Nanobody design against a viral uracil-DNA glycosylase-like protein

The target is a protein with a uracil-DNA glycosylase-like domain, from a viral metagenome.

Target sequence: MSLIYEINNLQTNWKDWFLNYSKEICEIDKKLSEEKPLYNTLSIFPKQEHIFRCFNYFNIKNTKVVIIGQDCYHGKNQANGLCFSVDNEIKNPPSLRNILKELNSDLEIKRTSSDFTDLGQQGILFLNCSLTVLEKSPLSHMEYWYKLTNQVIEKISSDNENIVFVLWGNFAKNKKKYIDTKKHFILEATHPSPLSANRGEFFGCKHFSKINELLL

The site centres on the target's C-terminal helix, including F208, I211, N212, E213 and L214, and on the terminal residue L216. Nearby lie target V65 and I124 in strands, L119 and Q122 in a helix, and L107, E108 and I109 where another helix runs into a loop.

The binder is a 121-residue nanobody. Both chains are numbered sequentially as shown, without an antibody numbering scheme.

Starting binder: QVQLVESGGGLVQAGDSLRLSCAASGLTFSRYLMGWFRQAPGREREFVASITSGGSTRYGTDSVKGRFAISRDNAKNTMYLQMNSLKPEDTAVYYCAAKSLSRLLGPLDYWGQGTQVTVSS

All structures and effects on binding here are computed, and none has been measured. Each step mutates the running best, initially the starting binder, and is compared with it.

Step 1. With L104E, the binder is predicted to bind the target much less tightly. Binder L104, in CDR3, lies against target L119, I124, F208 and I211, whereas the glutamate variant has no reliable bound pose. Burying a carboxylate among these nonpolar side chains would cost its hydration with little in return, which probably explains the loss. L104 stays.

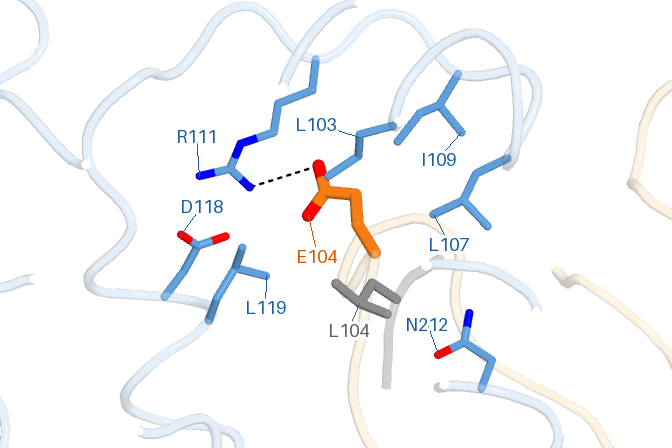
L104E near target L107, I109, L119 and N212, with the old side chain gray, the new one orange and target residues blue. Each close-up shows one of several predicted models, with close polar atoms joined by dashes; the text follows the consensus of the predictions, so the two can differ.

Step 2. Under S50L, predicted affinity moves sharply downward. Binder S50, in CDR2, touches target L216. Leucine touches it too, but binder K99 and L108 lose their contacts with that residue. The larger side chain seems to crowd a space that several binder residues share, so it is not kept.

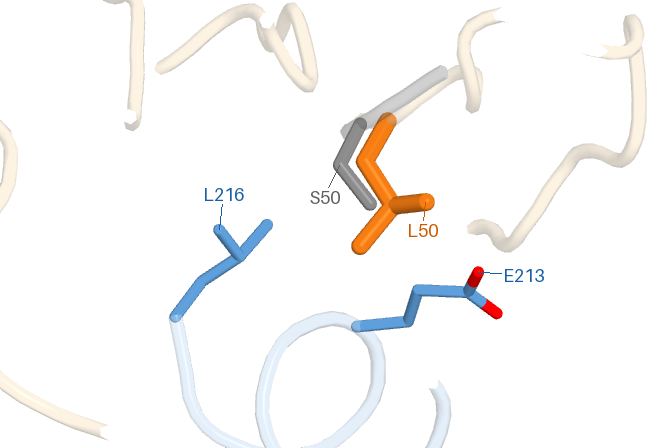
S50L beside target E213 and L216.

Step 3. If the binder carries L108G, it is expected to bind far less strongly. Binder L108, in CDR3, rests against target L216, and with glycine the complex cannot be modelled with confidence. Glycine removes the nonpolar side chain and frees the backbone, and either change could unsettle the loop. The mutation is dropped.

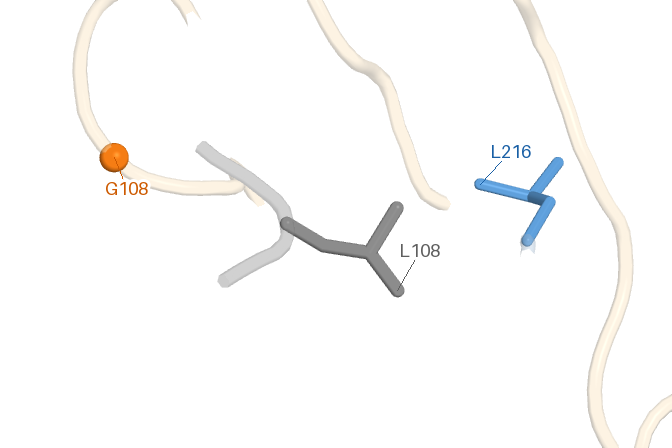
L108G beside target L216, with the variant laid onto the earlier design's pose.

Step 4. T52S pushes predicted binding upward. Binder position 52, in CDR2, contacts target E213 both before and after. Serine keeps the hydroxyl and sheds a methyl group, which may fit more easily beside a charged residue, though the contacts do not show a cause. The T52S design becomes the running best.

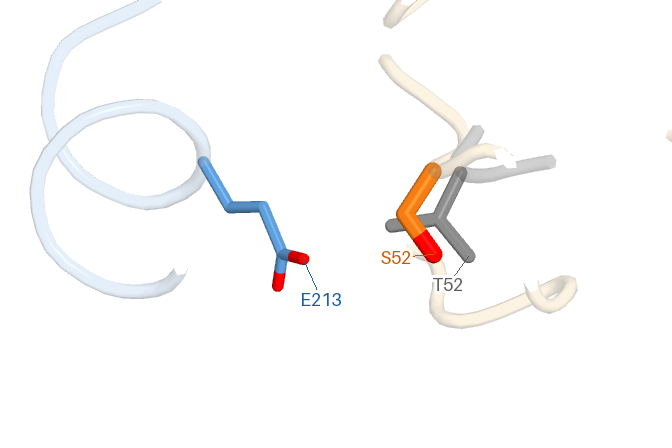
T52S beside target E213.

Step 5. Under R103A/G106N, the modelled interface becomes much weaker. In CDR3, the backbone of binder R103 hydrogen-bonds to target N212, and that of binder G106 to target Q122. The double mutant cannot be placed reliably. Both replacements could in principle make the same bonds, so a change in loop shape is plausible, especially as glycine allows unusual backbone angles. The two effects cannot be separated, and neither mutation is kept.

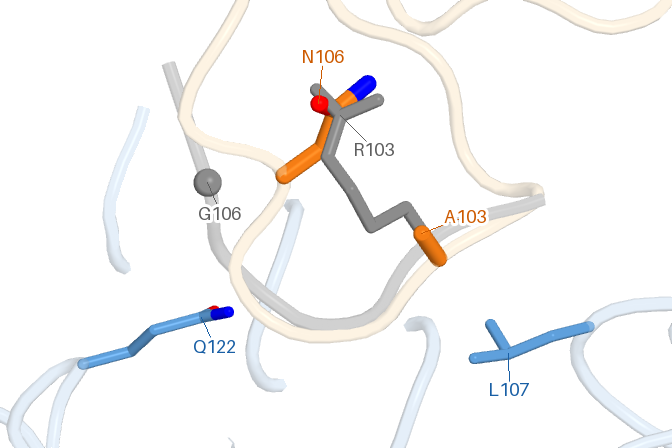
R103A/G106N with target L107 and Q122.

Step 6. With S100D, the binder appears in the prediction to bind much less tightly. Neither serine nor aspartate at this CDR3 position makes a steady contact with the target, but the salt bridge from binder R31, in CDR1, to target E108 disappears. The new charge may compete for R31 or shift the loops, an indirect effect in either case. The running best is unchanged.

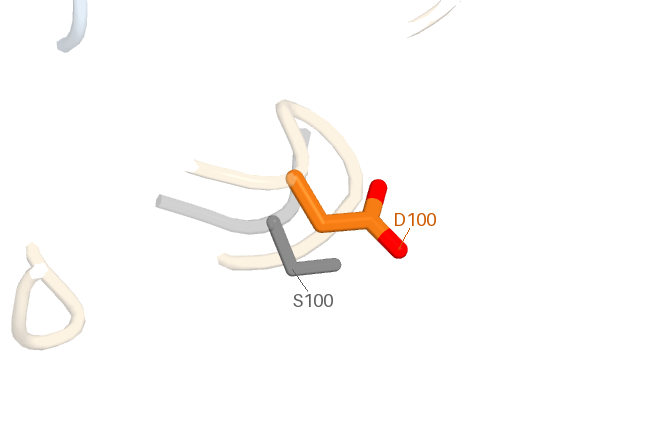
S100D, with no target residue close enough to be drawn.

Step 7. Under G54S/L101F, computed affinity moves downward. Binder position 54, in CDR2, has no lasting target contact with either residue. In CDR3, binder L101 only grazes target L107, while phenylalanine lies against target L107 and E108. The added contact does not explain the decline, and this step alone cannot assign it to either mutation. The pair is set aside.

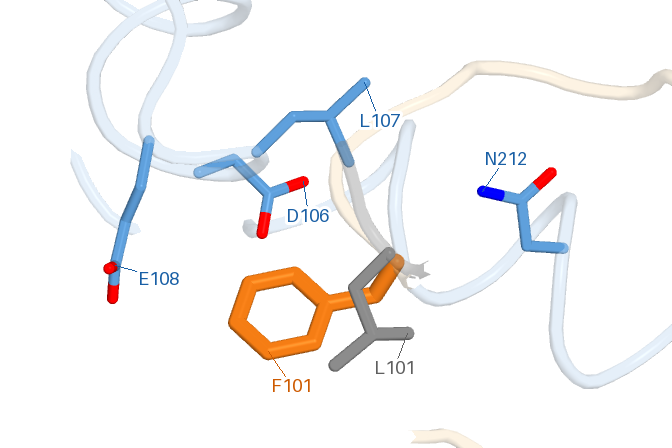
L101F from the G54S/L101F pair, with target D106, L107, E108 and N212.

Step 8. If the binder carries R58N/G106N, it is predicted to bind far less strongly. Binder R58, in CDR2, lies along target L214 and hydrogen-bonds to the backbone of target E213 and L214. The variant yields no trustworthy pose. Arginine suits the exposed carbonyls at a helix end, which the shorter asparagine may not reach. However, G106N is shared with step 5 and could account for both losses. Neither mutation is carried forward.

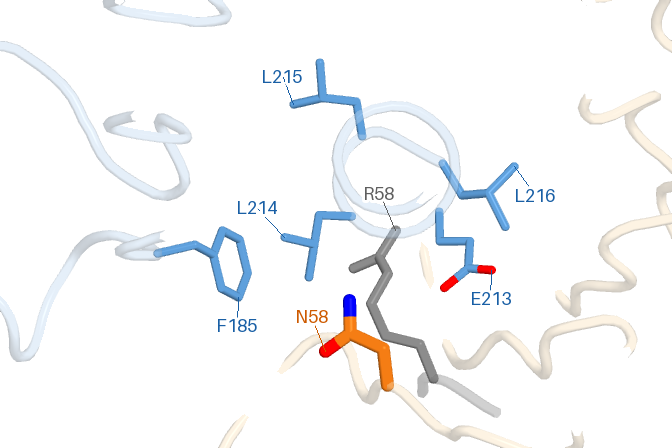
R58N from the R58N/G106N pair, with target E213, L214, L215 and L216.

Step 9. L101F alone pushes predicted binding sharply downward. The binder's light touch on target L107 gives way to a contact with target S209, and binder L105 loses target I211. The ring settles differently than in step 7 and seems to disturb the neighbouring hydrophobic contacts. The loss is milder with G54S present, for reasons that position's contacts do not reveal. The single mutant is dropped.

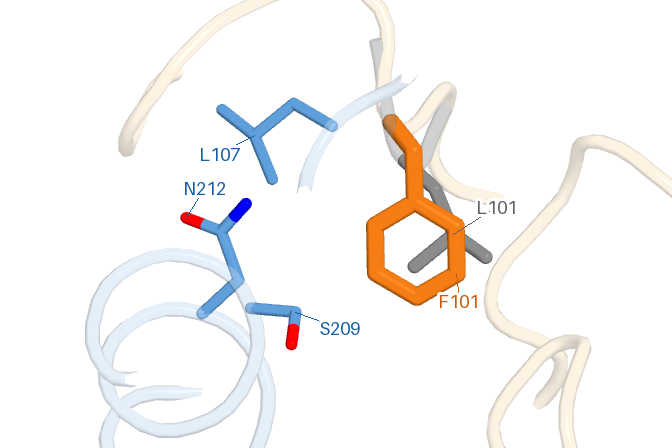
L101F with target L107, S209 and N212.

Step 10. Under L108S, the interface is predicted to become much weaker. Serine only brushes target L216, where the binder's leucine makes firm contact, and binder L104 loses target I124. Together with step 3, this suggests that a nonpolar side chain here helps support the rest of CDR3. The running best keeps its leucine.

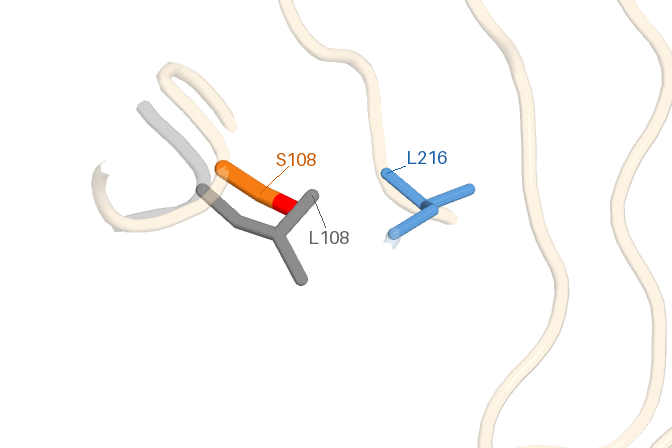
L108S beside target L216.

Step 11. With S102Y, the binder is expected to bind much less tightly. Binder S102, in CDR3, makes only marginal contact with target L107 and I109, and tyrosine does no more. The ring may be hard to accommodate, but the contacts do not account for so large a drop. It is not kept.

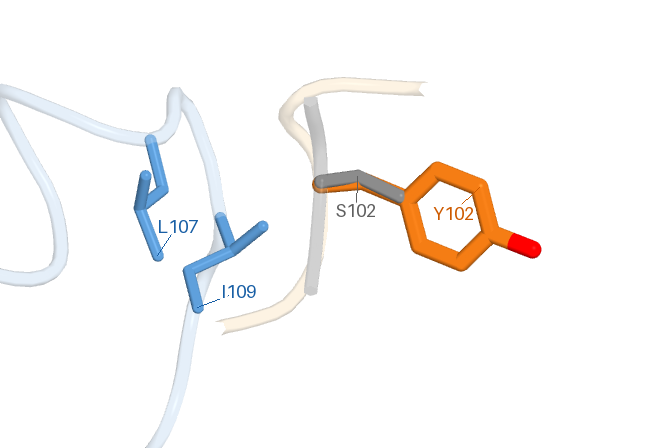
S102Y beside target L107 and I109.

Step 12. Under S102M, predicted affinity moves downward, though less than with tyrosine. Methionine turns the binder's faint contact with target I109 into a firm one, yet this does not pay off. Both replacements suggest that the position prefers a small residue, with a flexible chain tolerated better than a rigid ring. S102 stays.

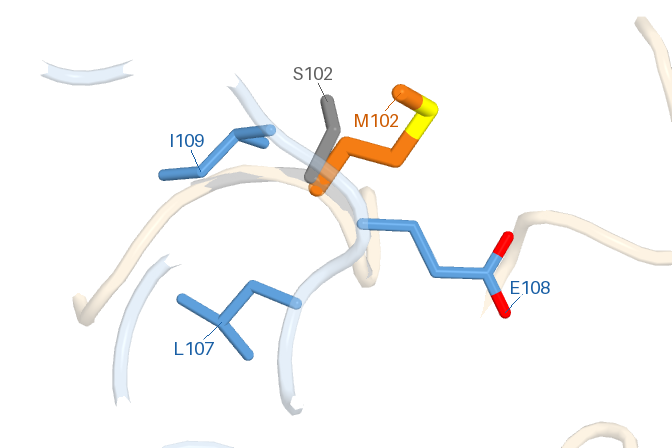
S102M with target L107, E108 and I109.

Step 13. If the binder carries L105F, it is predicted to bind far less strongly. Binder L105, in CDR3, fits against target Q122, I124 and I211, and its backbone hydrogen-bonds to target N212. With phenylalanine, no dependable pose emerges. Since the side chain remains hydrophobic, size or shape is the likely problem. L105 is retained.

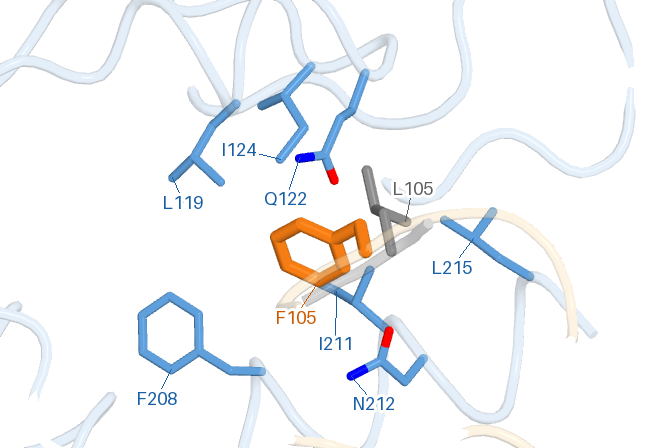
L105F among target L119, Q122, I124, F208, I211, N212 and L215.

Step 14. S100D/L101F pushes predicted binding upward. Binder D100, like the serine before it, has no steady target contact. Binder F101 replaces leucine's slight touch on target L107 with a contact to target E108 and a backbone hydrogen bond to target N212, although binder L104 loses target I124. Each mutation alone causes a large predicted loss on the same background (steps 6 and 9), so the gain belongs to the pair. Aspartate may shape the loop so that the ring and its backbone sit favorably. Both join T52S in the running best.

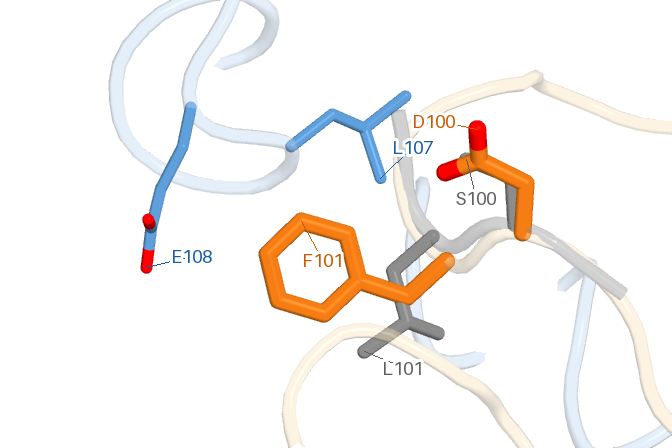
S100D/L101F with target L107 and E108.

Step 15. Under L108V, the modelled interface becomes stronger. Valine reaches target L216 only lightly, and binder K99 no longer lies against target N212, so the contacts do not explain the gain. Serine makes a similarly light contact and fares much worse, which suggests that valine's nonpolar, branched side chain supports the loop in a way that serine and glycine cannot. Those two were tried without S100D/L101F, however, so the comparison is imperfect. L108V is kept.

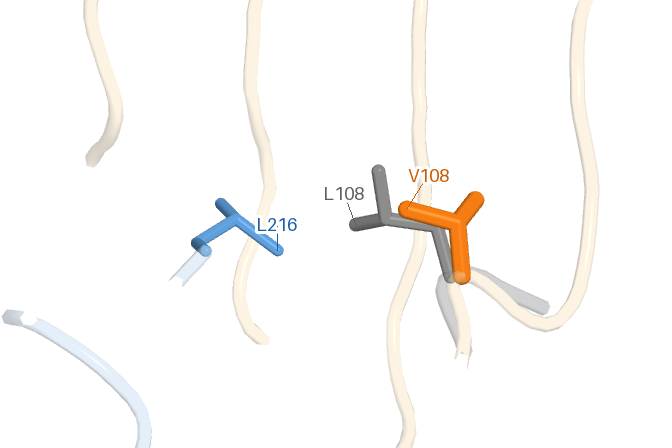
L108V beside target L216.

The best design overall carries T52S/S100D/L101F/L108V. It is predicted to bind much more strongly than the starting binder, and its interface is modelled with confidence.

Final binder: QVQLVESGGGLVQAGDSLRLSCAASGLTFSRYLMGWFRQAPGREREFVASISSGGSTRYGTDSVKGRFAISRDNAKNTMYLQMNSLKPEDTAVYYCAAKDFSRLLGPVDYWGQGTQVTVSS

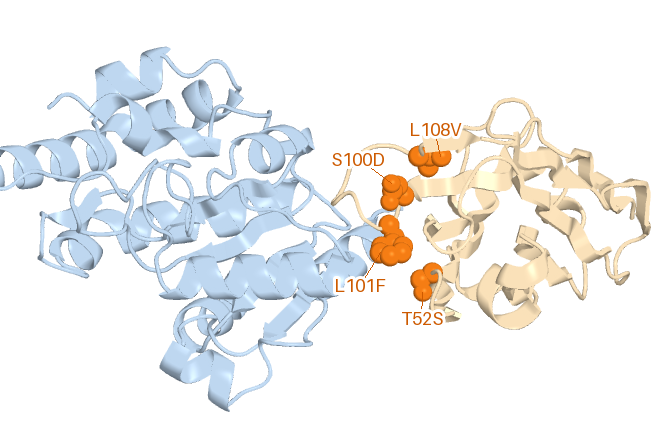
The final complex, with the target pale blue, the binder pale orange and the side chains that differ from the start as orange spheres.

The predictions favor leucines at binder positions 104 and 105, which together cover target V65, L119, Q122, I124, F208 and I211 in the final design. A charge at 104 or an aromatic ring at 105 is strongly disfavored. The backbones of binder F101, R103 and L105 hydrogen-bond to target N212, so the shape of CDR3 probably matters as much as its side chains.

Target L216 is surrounded by binder L33, F37, F47 and K99. Near it, the predictions favor serine over leucine at binder position 50 and a compact nonpolar valine at 108, with glycine and serine to be avoided there. Binder S52 suits target E213, while binder R58 bonds to the target's terminal backbone and binder R31 forms a salt bridge with target E108. Keeping these arginines, along with binder R103 and G106, is the cautious choice, although none was mutated alone.

Beside target L107 and E108, the predictions favor binder F101 together with D100, but neither without the other, and a small residue at binder position 102. Bulk added simply to gain contact is not enough to improve predicted binding at this site.